User: A tryptophan sits among the hydrophobic side chains of a site on ferrous iron transport protein A from Actinomycetes. How does this 70-residue minibinder meet that site?

Target sequence: MIPGPAPVPDAASAREREAVERILGRPLSQSWPAGALAPGSRVVVLRDPAWDGPWKIEFQGTIDAMGAPEPVQHPHAHPGELTYWVTFDAPQRDSDGCGPYRKAQIWGRYLRSEPDPEVGA

Starting binder: GVAFFINLDEGLMKVIFLEQGFALMLNFNEPKETIKYVKREMKEFERRFGLSKETKKGFEDYLEEVKLYL

Folding the sequences together gives this model.
């Protein structure tokens, strides 16, 4: 059995989507909200100094089309606040030391869009 | 709501029940231990917080998939 590199990028994303949808018990949205960050947008995942969030550093990623942004279902979210699928440039451990992870749902307030931030090295 | 952190190439998934502050750290490279762990944690979650019908079905379907690797 070869769990190695995905033979096609869509196949790897399909496996991830299937796993998530199975646990959720519903399909992920494919209806992209107007005004939301577009798939492929470059972002920085921000660390909120007032909130001890799941990430200890800021890092770069890309808005992923695995699922469209959906409203955050949490009492502290602002009305209409969206959560996005973000694929990370490099694997990241969370603040509990778990992982590393390469993709996560991240609230829009913790994303800053940027042009390609590639280091010129 | 529920949020996910993923690295399926490494067999890792974290499932976070945001309102309850409850998280499951899944390791698909250890399927027997993951099944045992998920059963225990899902039962505890349901006892403490209840489960939506959709979320419970998702975990049940996932457990059936993982059992196929045993």
């Amino acid at each position: 059995m070869i769990p190695g590199p995905a033979p096609v990028p869509d196949a790897a994303s399909a496996r991830e989507r299937e796993a998530v949808e199975r646990i959720l018990g519903r399909p992920l949205s494919q209806s992209w909200p107007a005004g939301a960050l577009a798939p492929g947008s470059r972002v920085v995942v921000l660390r909120d100094p007032a909130w001890d969030g799941p990430w200890k550093i800021e890092f770069q990623g890309t808005i992923d089309a695995m699922g469209a942004p959906e409203p955050v279902q949490h009492p502290h979210a602002h009305p209409g606040e969206l959560t996005y699928w973000v694929t990370f440039d490099a694997p990241q451990r969370d603040s509990d030391g778990c992982g590393p992870y390469r993709k996560a749902q991240i609230w829009g307030r913790y994303l800053r869009s940027e042009p390609d931030p590639e280091v010129g090295a | 709501g529920v949020a996910f952190f993923i690295n399926l190439d490494e067999g890792l998934m974290k499932v976070i029940f945001l309102e309850q502050g409850f998280a499951l750290m899944l390791n698909f490279n250890e399927p027997k231990e993951t099944i045992k762990y998920v059963k225990r944690e899902m039962k505890e979650f349901e006892r403490r917080f209840g489960l939506s019908k959709e979320t419970k079905k998702g975990f049940e379907d996932y457990l059936e998939e993982v059992k196929l690797y045993l």

Reply: All structures and binding outcomes here are computed predictions, with no measurement behind them. The tryptophan is target Trp85, and binder Phe4 and Ile6 rest against it. They belong to the binder's first strand, which pairs backbone to backbone with target Arg102, Lys103 and Gln105. The binder's second strand reaches an acidic loop, and its second helix lies against target Arg22 and Ile23.

User: What would you expect if L18P were applied to the binder?

Reply: Expect roughly unchanged binding. Binder Leu18 sits in a loop, grazing target His74 and Trp107, and proline grazes only His74. Binder Gly1 loses its backbone hydrogen bond to target Gln73, and binder Glu65 nears the like-charged target Glu18, apparently at little cost. The starting design stays.

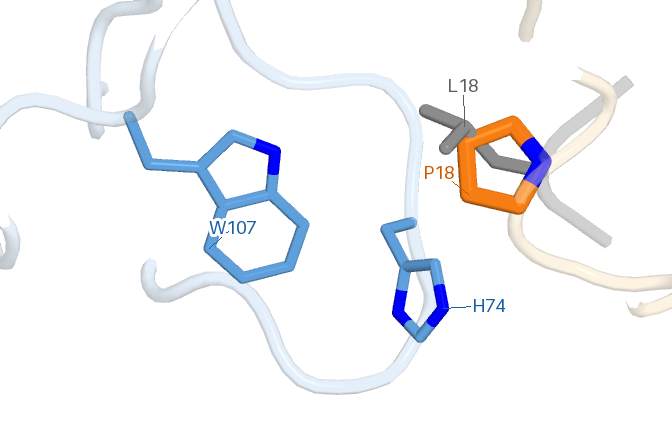
L18P beside target His74 and Trp107, with the old side chain gray, the new one orange and target residues blue. In every panel, a dashed line is a polar contact in that particular model; only those that persist from model to model count as bonds in the text.

User: Can I order E19L without worrying about losing binding?

Reply: No, predicted binding drops sharply. Binder Glu19, also in that loop, only brushes target Gln73, His74 and Pro75, yet the leucine variant cannot be placed reliably on the target. Such light contacts do not explain the loss. The substitution is dropped.

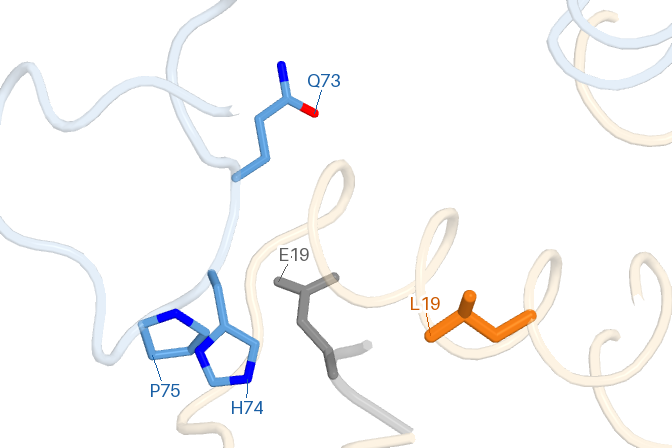
E19L laid onto the earlier pose, near target Gln73, His74 and Pro75.

User: Would the I6M variant bind more weakly than the starting design, or more strongly?

Reply: More strongly, by prediction. On the first strand, methionine keeps isoleucine's backbone pairing and its contact with target Glu16 and Trp85, and also reaches Lys103. Its longer, flexible side chain may fit this surface better. Nearby packing rearranges too: target Ile23 trades binder Val15 for Met13 and Asp61. This becomes the best design so far.

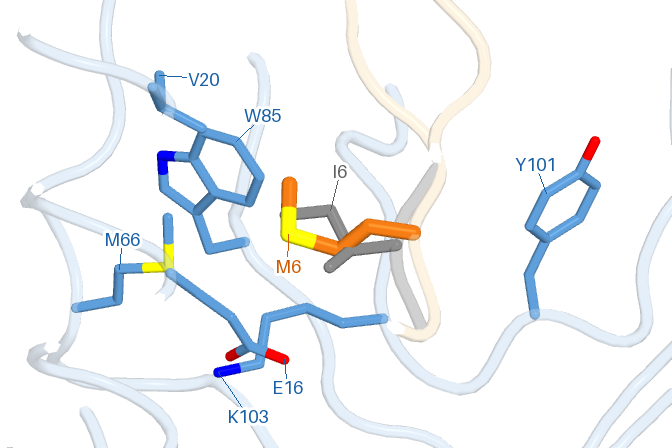
I6M among target Glu16, Trp85 and Lys103.

User: If we make G1S and M6K, do we lose affinity?

Reply: Yes, predicted affinity falls steeply, and no dependable pose emerges. Binder Gly1, at the chain's tip, only skims target Gln73, whereas Met6 nestles against target Glu16, Trp85 and Lys103. Burying a positive charge beside Lys103 is a plausible cause, though neither substitution is tested alone. Both are left behind.

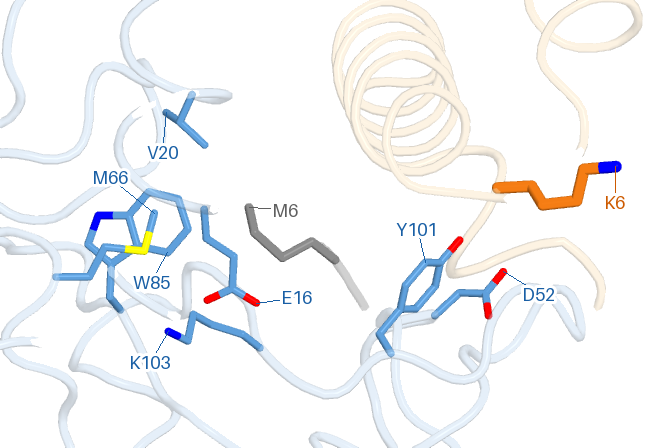
M6K laid onto the earlier pose, with target Glu16, Trp85 and Lys103.

User: If we swap in F4S, does the binder hold onto the target any differently?

Reply: Yes, it is predicted to lose much of its hold. Binder Phe4, on the first strand, covers a hydrophobic patch of target Val20, Ile23, Leu24 and Trp85. Serine is probably too small and polar to replace the ring, and the variant's placement is uncertain. Phe4 stays.

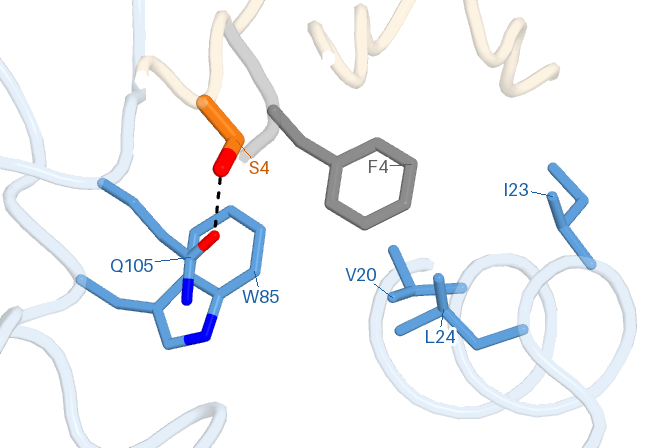
F4S facing target Val20, Ile23, Leu24 and Trp85.

User: Give me a call on D61N: keep, cut, or indifferent?

Reply: Keep; predicted binding improves. Binder Asp61, on the second helix, leans on target Ile23. Asparagine preserves that contact and adds a hydrogen bond to the Ile23 backbone. Its amide can donate a hydrogen bond where a charged carboxylate cannot, which likely explains the gain. The best design so far now carries I6M and D61N.

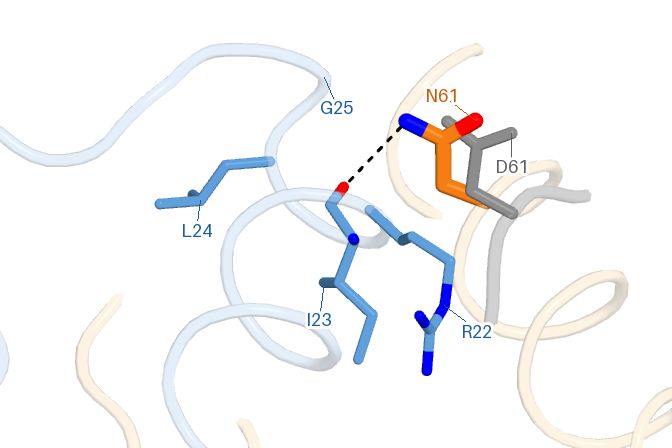
D61N beside target Arg22, Ile23, Leu24 and Gly25.

User: What would you expect from M6I on that design?

Reply: Expect about the same binding. Isoleucine gives up packing against target Lys103 but retains Glu16, Trp85 and the strand pairing, while binder Leu8 gains contact with target Arg15. Methionine's earlier advantage seems to depend on the surrounding sequence. Met6 is carried forward.

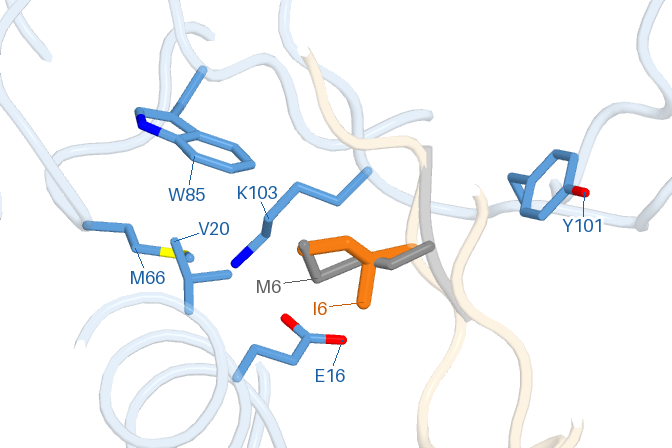
M6I among target Glu16, Trp85 and Lys103.

User: Can I order M25N with Y62V without risking binding?

Reply: Yes, binding is predicted to improve. On the third strand, binder Met25 rests on target Cys98, whereas asparagine only brushes Cys98 and Tyr101. On the second helix, valine keeps the contact that binder Tyr62 makes with target Ile23.

Elsewhere, binder Leu8 meets target Arg15, binder Lys14 meets target Cys98, and the backbone of binder Leu18 hydrogen-bonds to target His74. Smaller side chains may let the binder settle closer, but neither substitution can be credited alone. Both join the best design so far.

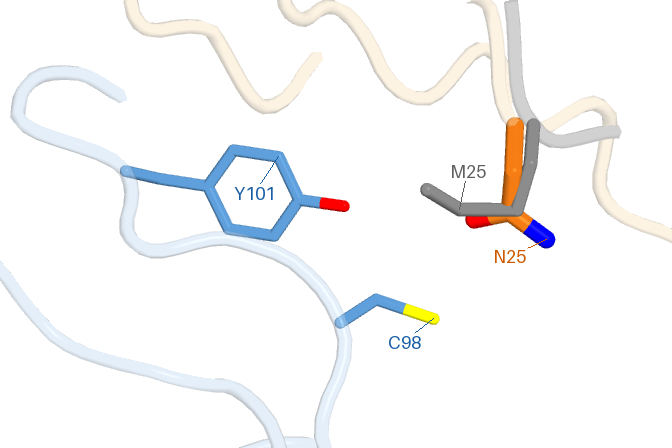
M25N near target Cys98 and Tyr101.

User: With those in place, would M6I bind more weakly or more strongly?

Reply: Probably neither; the predictions are roughly equal. Isoleucine again keeps the backbone bonds and target Glu16 and Trp85 while losing the packing against Lys103, and binder Leu68 leaves target Arg22. Those contacts appear dispensable here. Met6 remains.

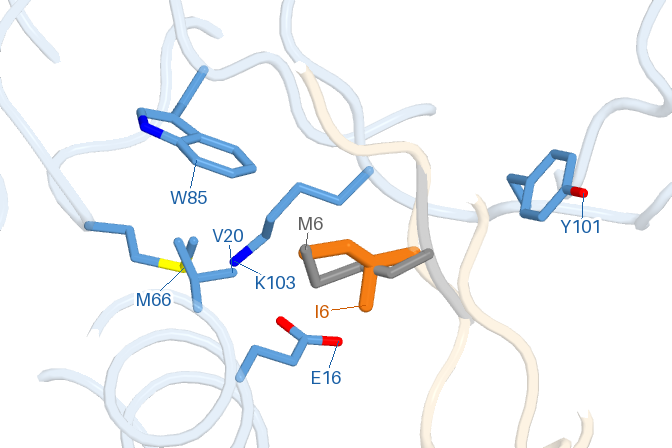
M6I with target Glu16, Val20, Trp85 and Lys103.

User: If we make M6W and N7Q, do we lose affinity?

Reply: Yes, modelled affinity falls. Binder Trp6 touches target Val20 and Trp85 but lacks methionine's backbone bonds to Arg102 and Lys103. Next along the strand, binder Gln7 keeps target Tyr101 but loses asparagine's contact with Arg102 and its hydrogen bond to the Pro100 backbone. The added bulk may pry the paired strands apart, though each substitution's share is unknown. Neither is kept.

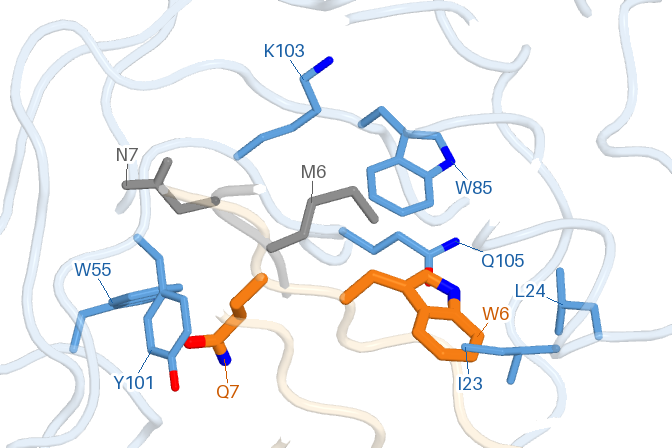
M6W and N7Q with the old binder laid onto the new pose, near target Trp85, Tyr101 and Lys103.

User: If we swap in K14Y, does the binder hold on any differently?

Reply: Yes, its predicted hold weakens. Binder Lys14, on the second strand, forms salt bridges with target Asp94 and Asp96 and lies along Cys98 and Tyr101. Tyrosine keeps only Tyr101, so the loss suggests that this acidic loop needs a positive partner. Lys14 stays.

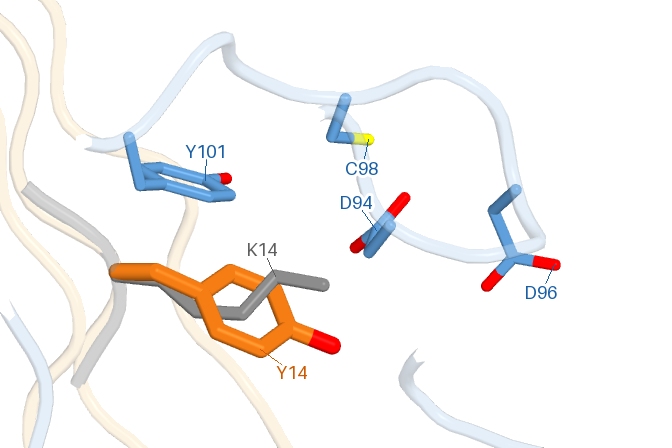
K14Y beside target Asp94, Asp96, Cys98 and Tyr101.

User: Your call on Y69E: keep, cut, or indifferent?

Reply: Indifferent; computed binding is flat. Binder Tyr69, near the end of the second helix, hardly reaches target Arg15. Glutamate forms a salt bridge with it, while binder Leu68 loses target Arg22. The changes may cancel, or a bridge at the rim may add little because water competes for both charges. Tyr69 stays.

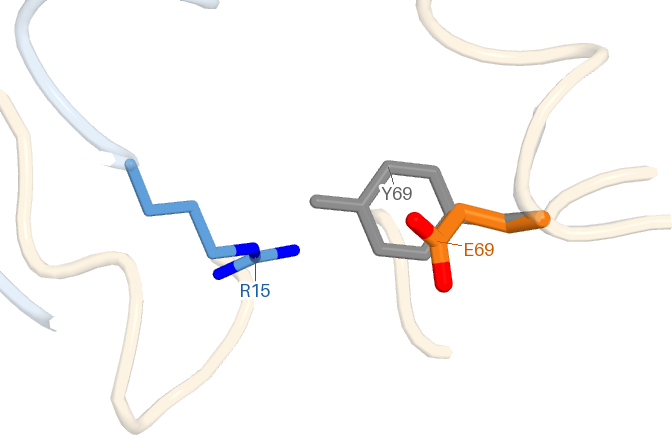
Y69E next to target Arg15.

User: What would you expect if F5M were applied?

Reply: Expect little change in binding. Binder Phe5, on the first strand, sits against target Pro54, Trp55, Tyr101 and Ala104. Methionine reaches all of them plus Asp94, suggesting that a flexible hydrophobic chain can stand in for the ring. The best design so far keeps Phe5.

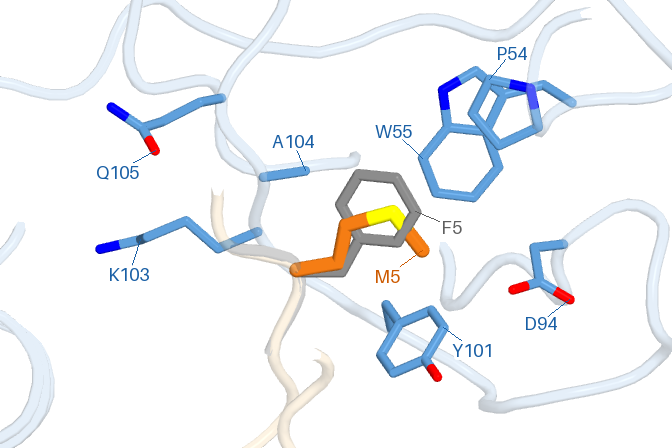
F5M among target Pro54, Trp55, Asp94, Tyr101 and Ala104.

User: Can I order F5Y without worrying about losing binding?

Reply: Yes, binding is expected to hold steady. Tyrosine meets target Pro54, Trp55, Tyr101 and Ala104 just as phenylalanine does. Its hydroxyl seems to be accommodated without gaining a hydrogen bond to the target. Phe5 again stays.

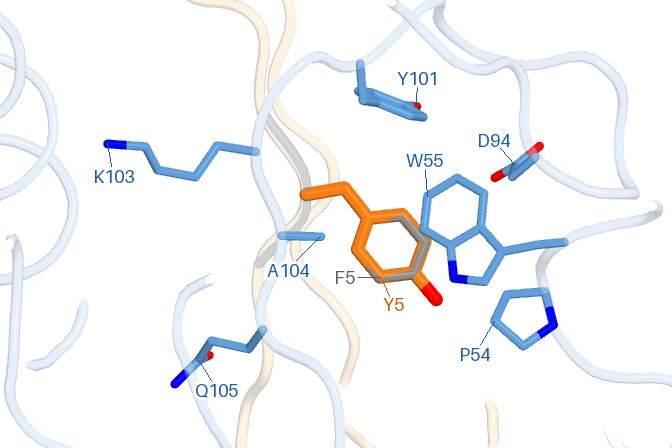
F5Y among target Pro54, Trp55, Tyr101 and Ala104.

User: Would E65L bind more weakly than the best design so far, or more strongly?

Reply: Probably neither; predicted binding is about equal. Binder Glu65, on the second helix, touches target Ala19 and Ile23 and forms a salt bridge with Arg22. Leucine keeps the packing without the bridge, so that charge pair may matter little, or nonpolar contact may compensate. Glu65 is retained.

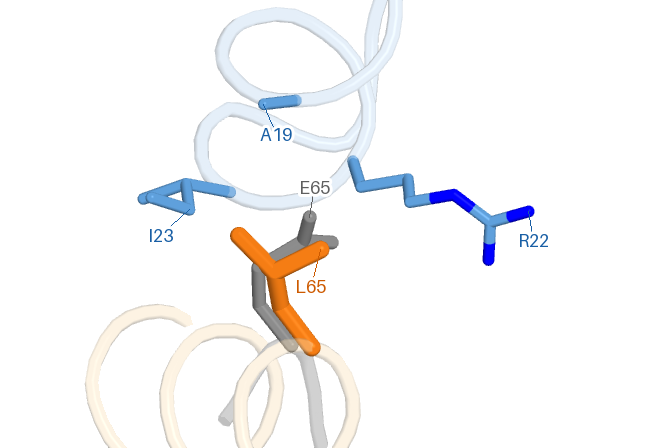
E65L against target Ala19, Arg22 and Ile23.

User: If we make N7M and K14F, do we lose affinity?

Reply: Yes, predicted affinity falls a long way, and the pose shifts. Binder Met7 lacks asparagine's bond to target Pro100 and takes on contacts typical of position 6, packing against target Trp85 and pairing with Arg102 and Lys103, as though the strand has slipped. Binder Phe14 loses lysine's salt bridges, and binder Phe4 leaves target Val20 and Trp85. Either substitution could contribute, and both are dropped.

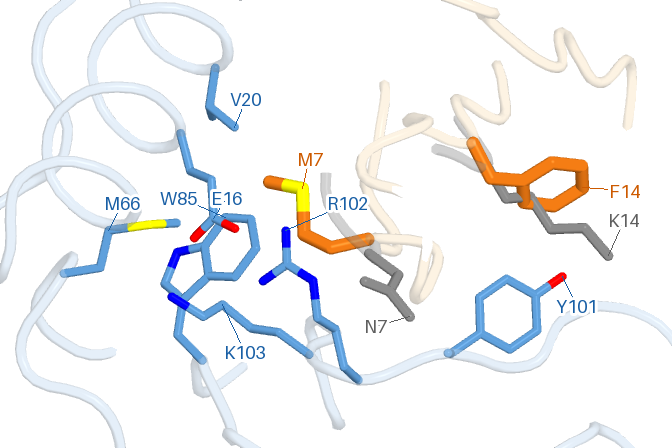
N7M and K14F with target Trp85, Tyr101, Arg102 and Lys103.

User: If we swap in F5V and N7V, does the hold change?

Reply: Yes, the modelled hold is far weaker. Binder Val5 withdraws from target Pro54, Trp55 and Tyr101 and only grazes Ala104. Binder Val7 loses the hydrogen bond to target Pro100 and scarcely reaches Tyr101 or Arg102. Valine may be too short at one position and too nonpolar at the other, but the effects cannot be separated. Neither carries forward.

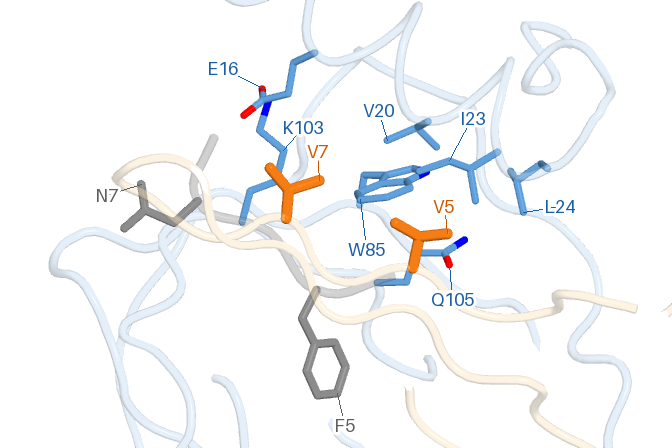
F5V and N7V with the old binder laid onto the new pose, near target Trp85, Lys103 and Gln105.

User: Give me a call on M6L: keep, cut, or indifferent?

Reply: Indifferent; predicted binding is level. Leucine preserves methionine's strand pairing and its contacts with target Glu16, Trp85 and Lys103, and adds Val20, while binder Lys14 loses target Cys98. The position seems to accept several medium-sized hydrophobic residues. Met6 stays.

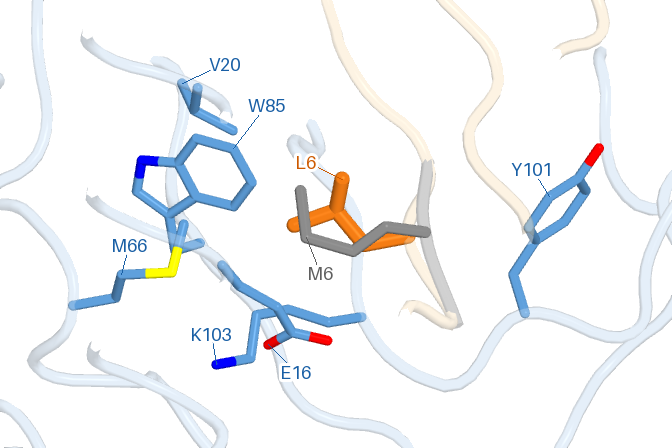
M6L among target Glu16, Val20, Trp85 and Lys103.

User: What would you expect from M6I together with L51M?

Reply: Expect essentially the same binding. Isoleucine holds onto target Glu16, Trp85 and the backbone pairing, without packing against Lys103. Binder position 51 lies in a loop and has no consistent target contact as leucine or methionine. Neither substitution is adopted.

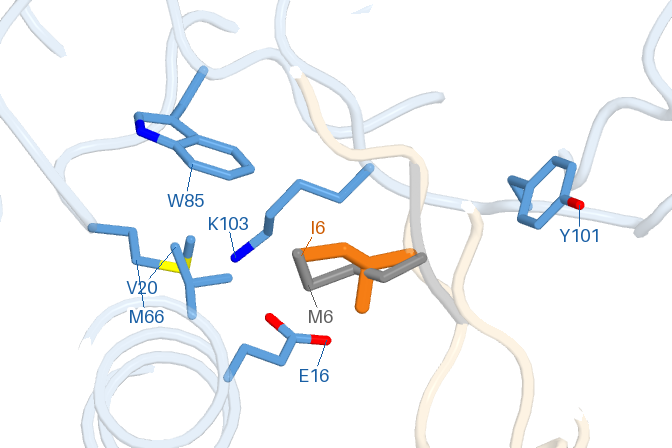
M6I beside target Glu16, Trp85 and Lys103.

User: Which design is best overall?

Reply: The one carrying I6M, M25N, D61N and Y62V. It is predicted to bind far better than the start, with a confidently modelled interface.

Its sequence: GVAFFMNLDEGLMKVIFLEQGFALNLNFNEPKETIKYVKREMKEFERRFGLSKETKKGFENVLEEVKLYL

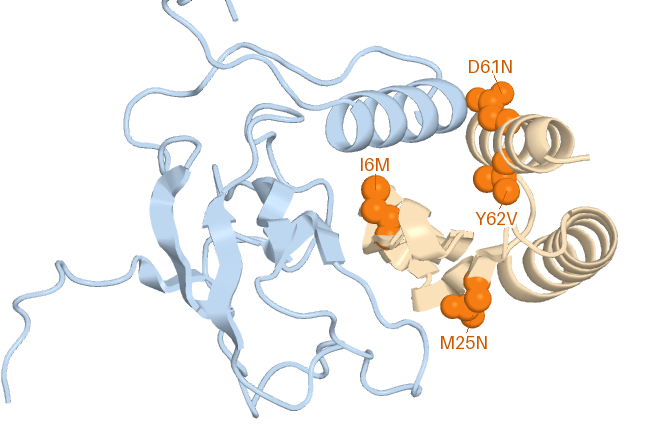
The whole final complex, with the target pale blue, the binder pale orange and side chains that differ from the start as orange spheres.

User: So what does this target want from a binder?

Reply: The predictions favor a binder strand paired with target Arg102, Lys103 and Gln105. On that strand, they favor a large hydrophobic residue like Phe4 over the target's Trp85 patch, an aromatic residue or methionine at position 5, and methionine, leucine or isoleucine at 6. Binder Asn7 looks worth keeping for its bond to target Pro100, although it is only ever replaced alongside another substitution.

Beyond the strand, they favor a positive charge at binder position 14 for target Asp94 and Asp96, and a hydrogen-bond donor at 61 for the target's Ile23 backbone. Binder Asn25 and Val62 help as a pair, while salt bridges from positions 65 and 69 seem optional.

They argue against serine at binder position 4, tyrosine at 14 and, for unclear reasons, leucine at 19. On the less direct evidence of paired substitutions, they also disfavor lysine or tryptophan at 6 and valine at 5.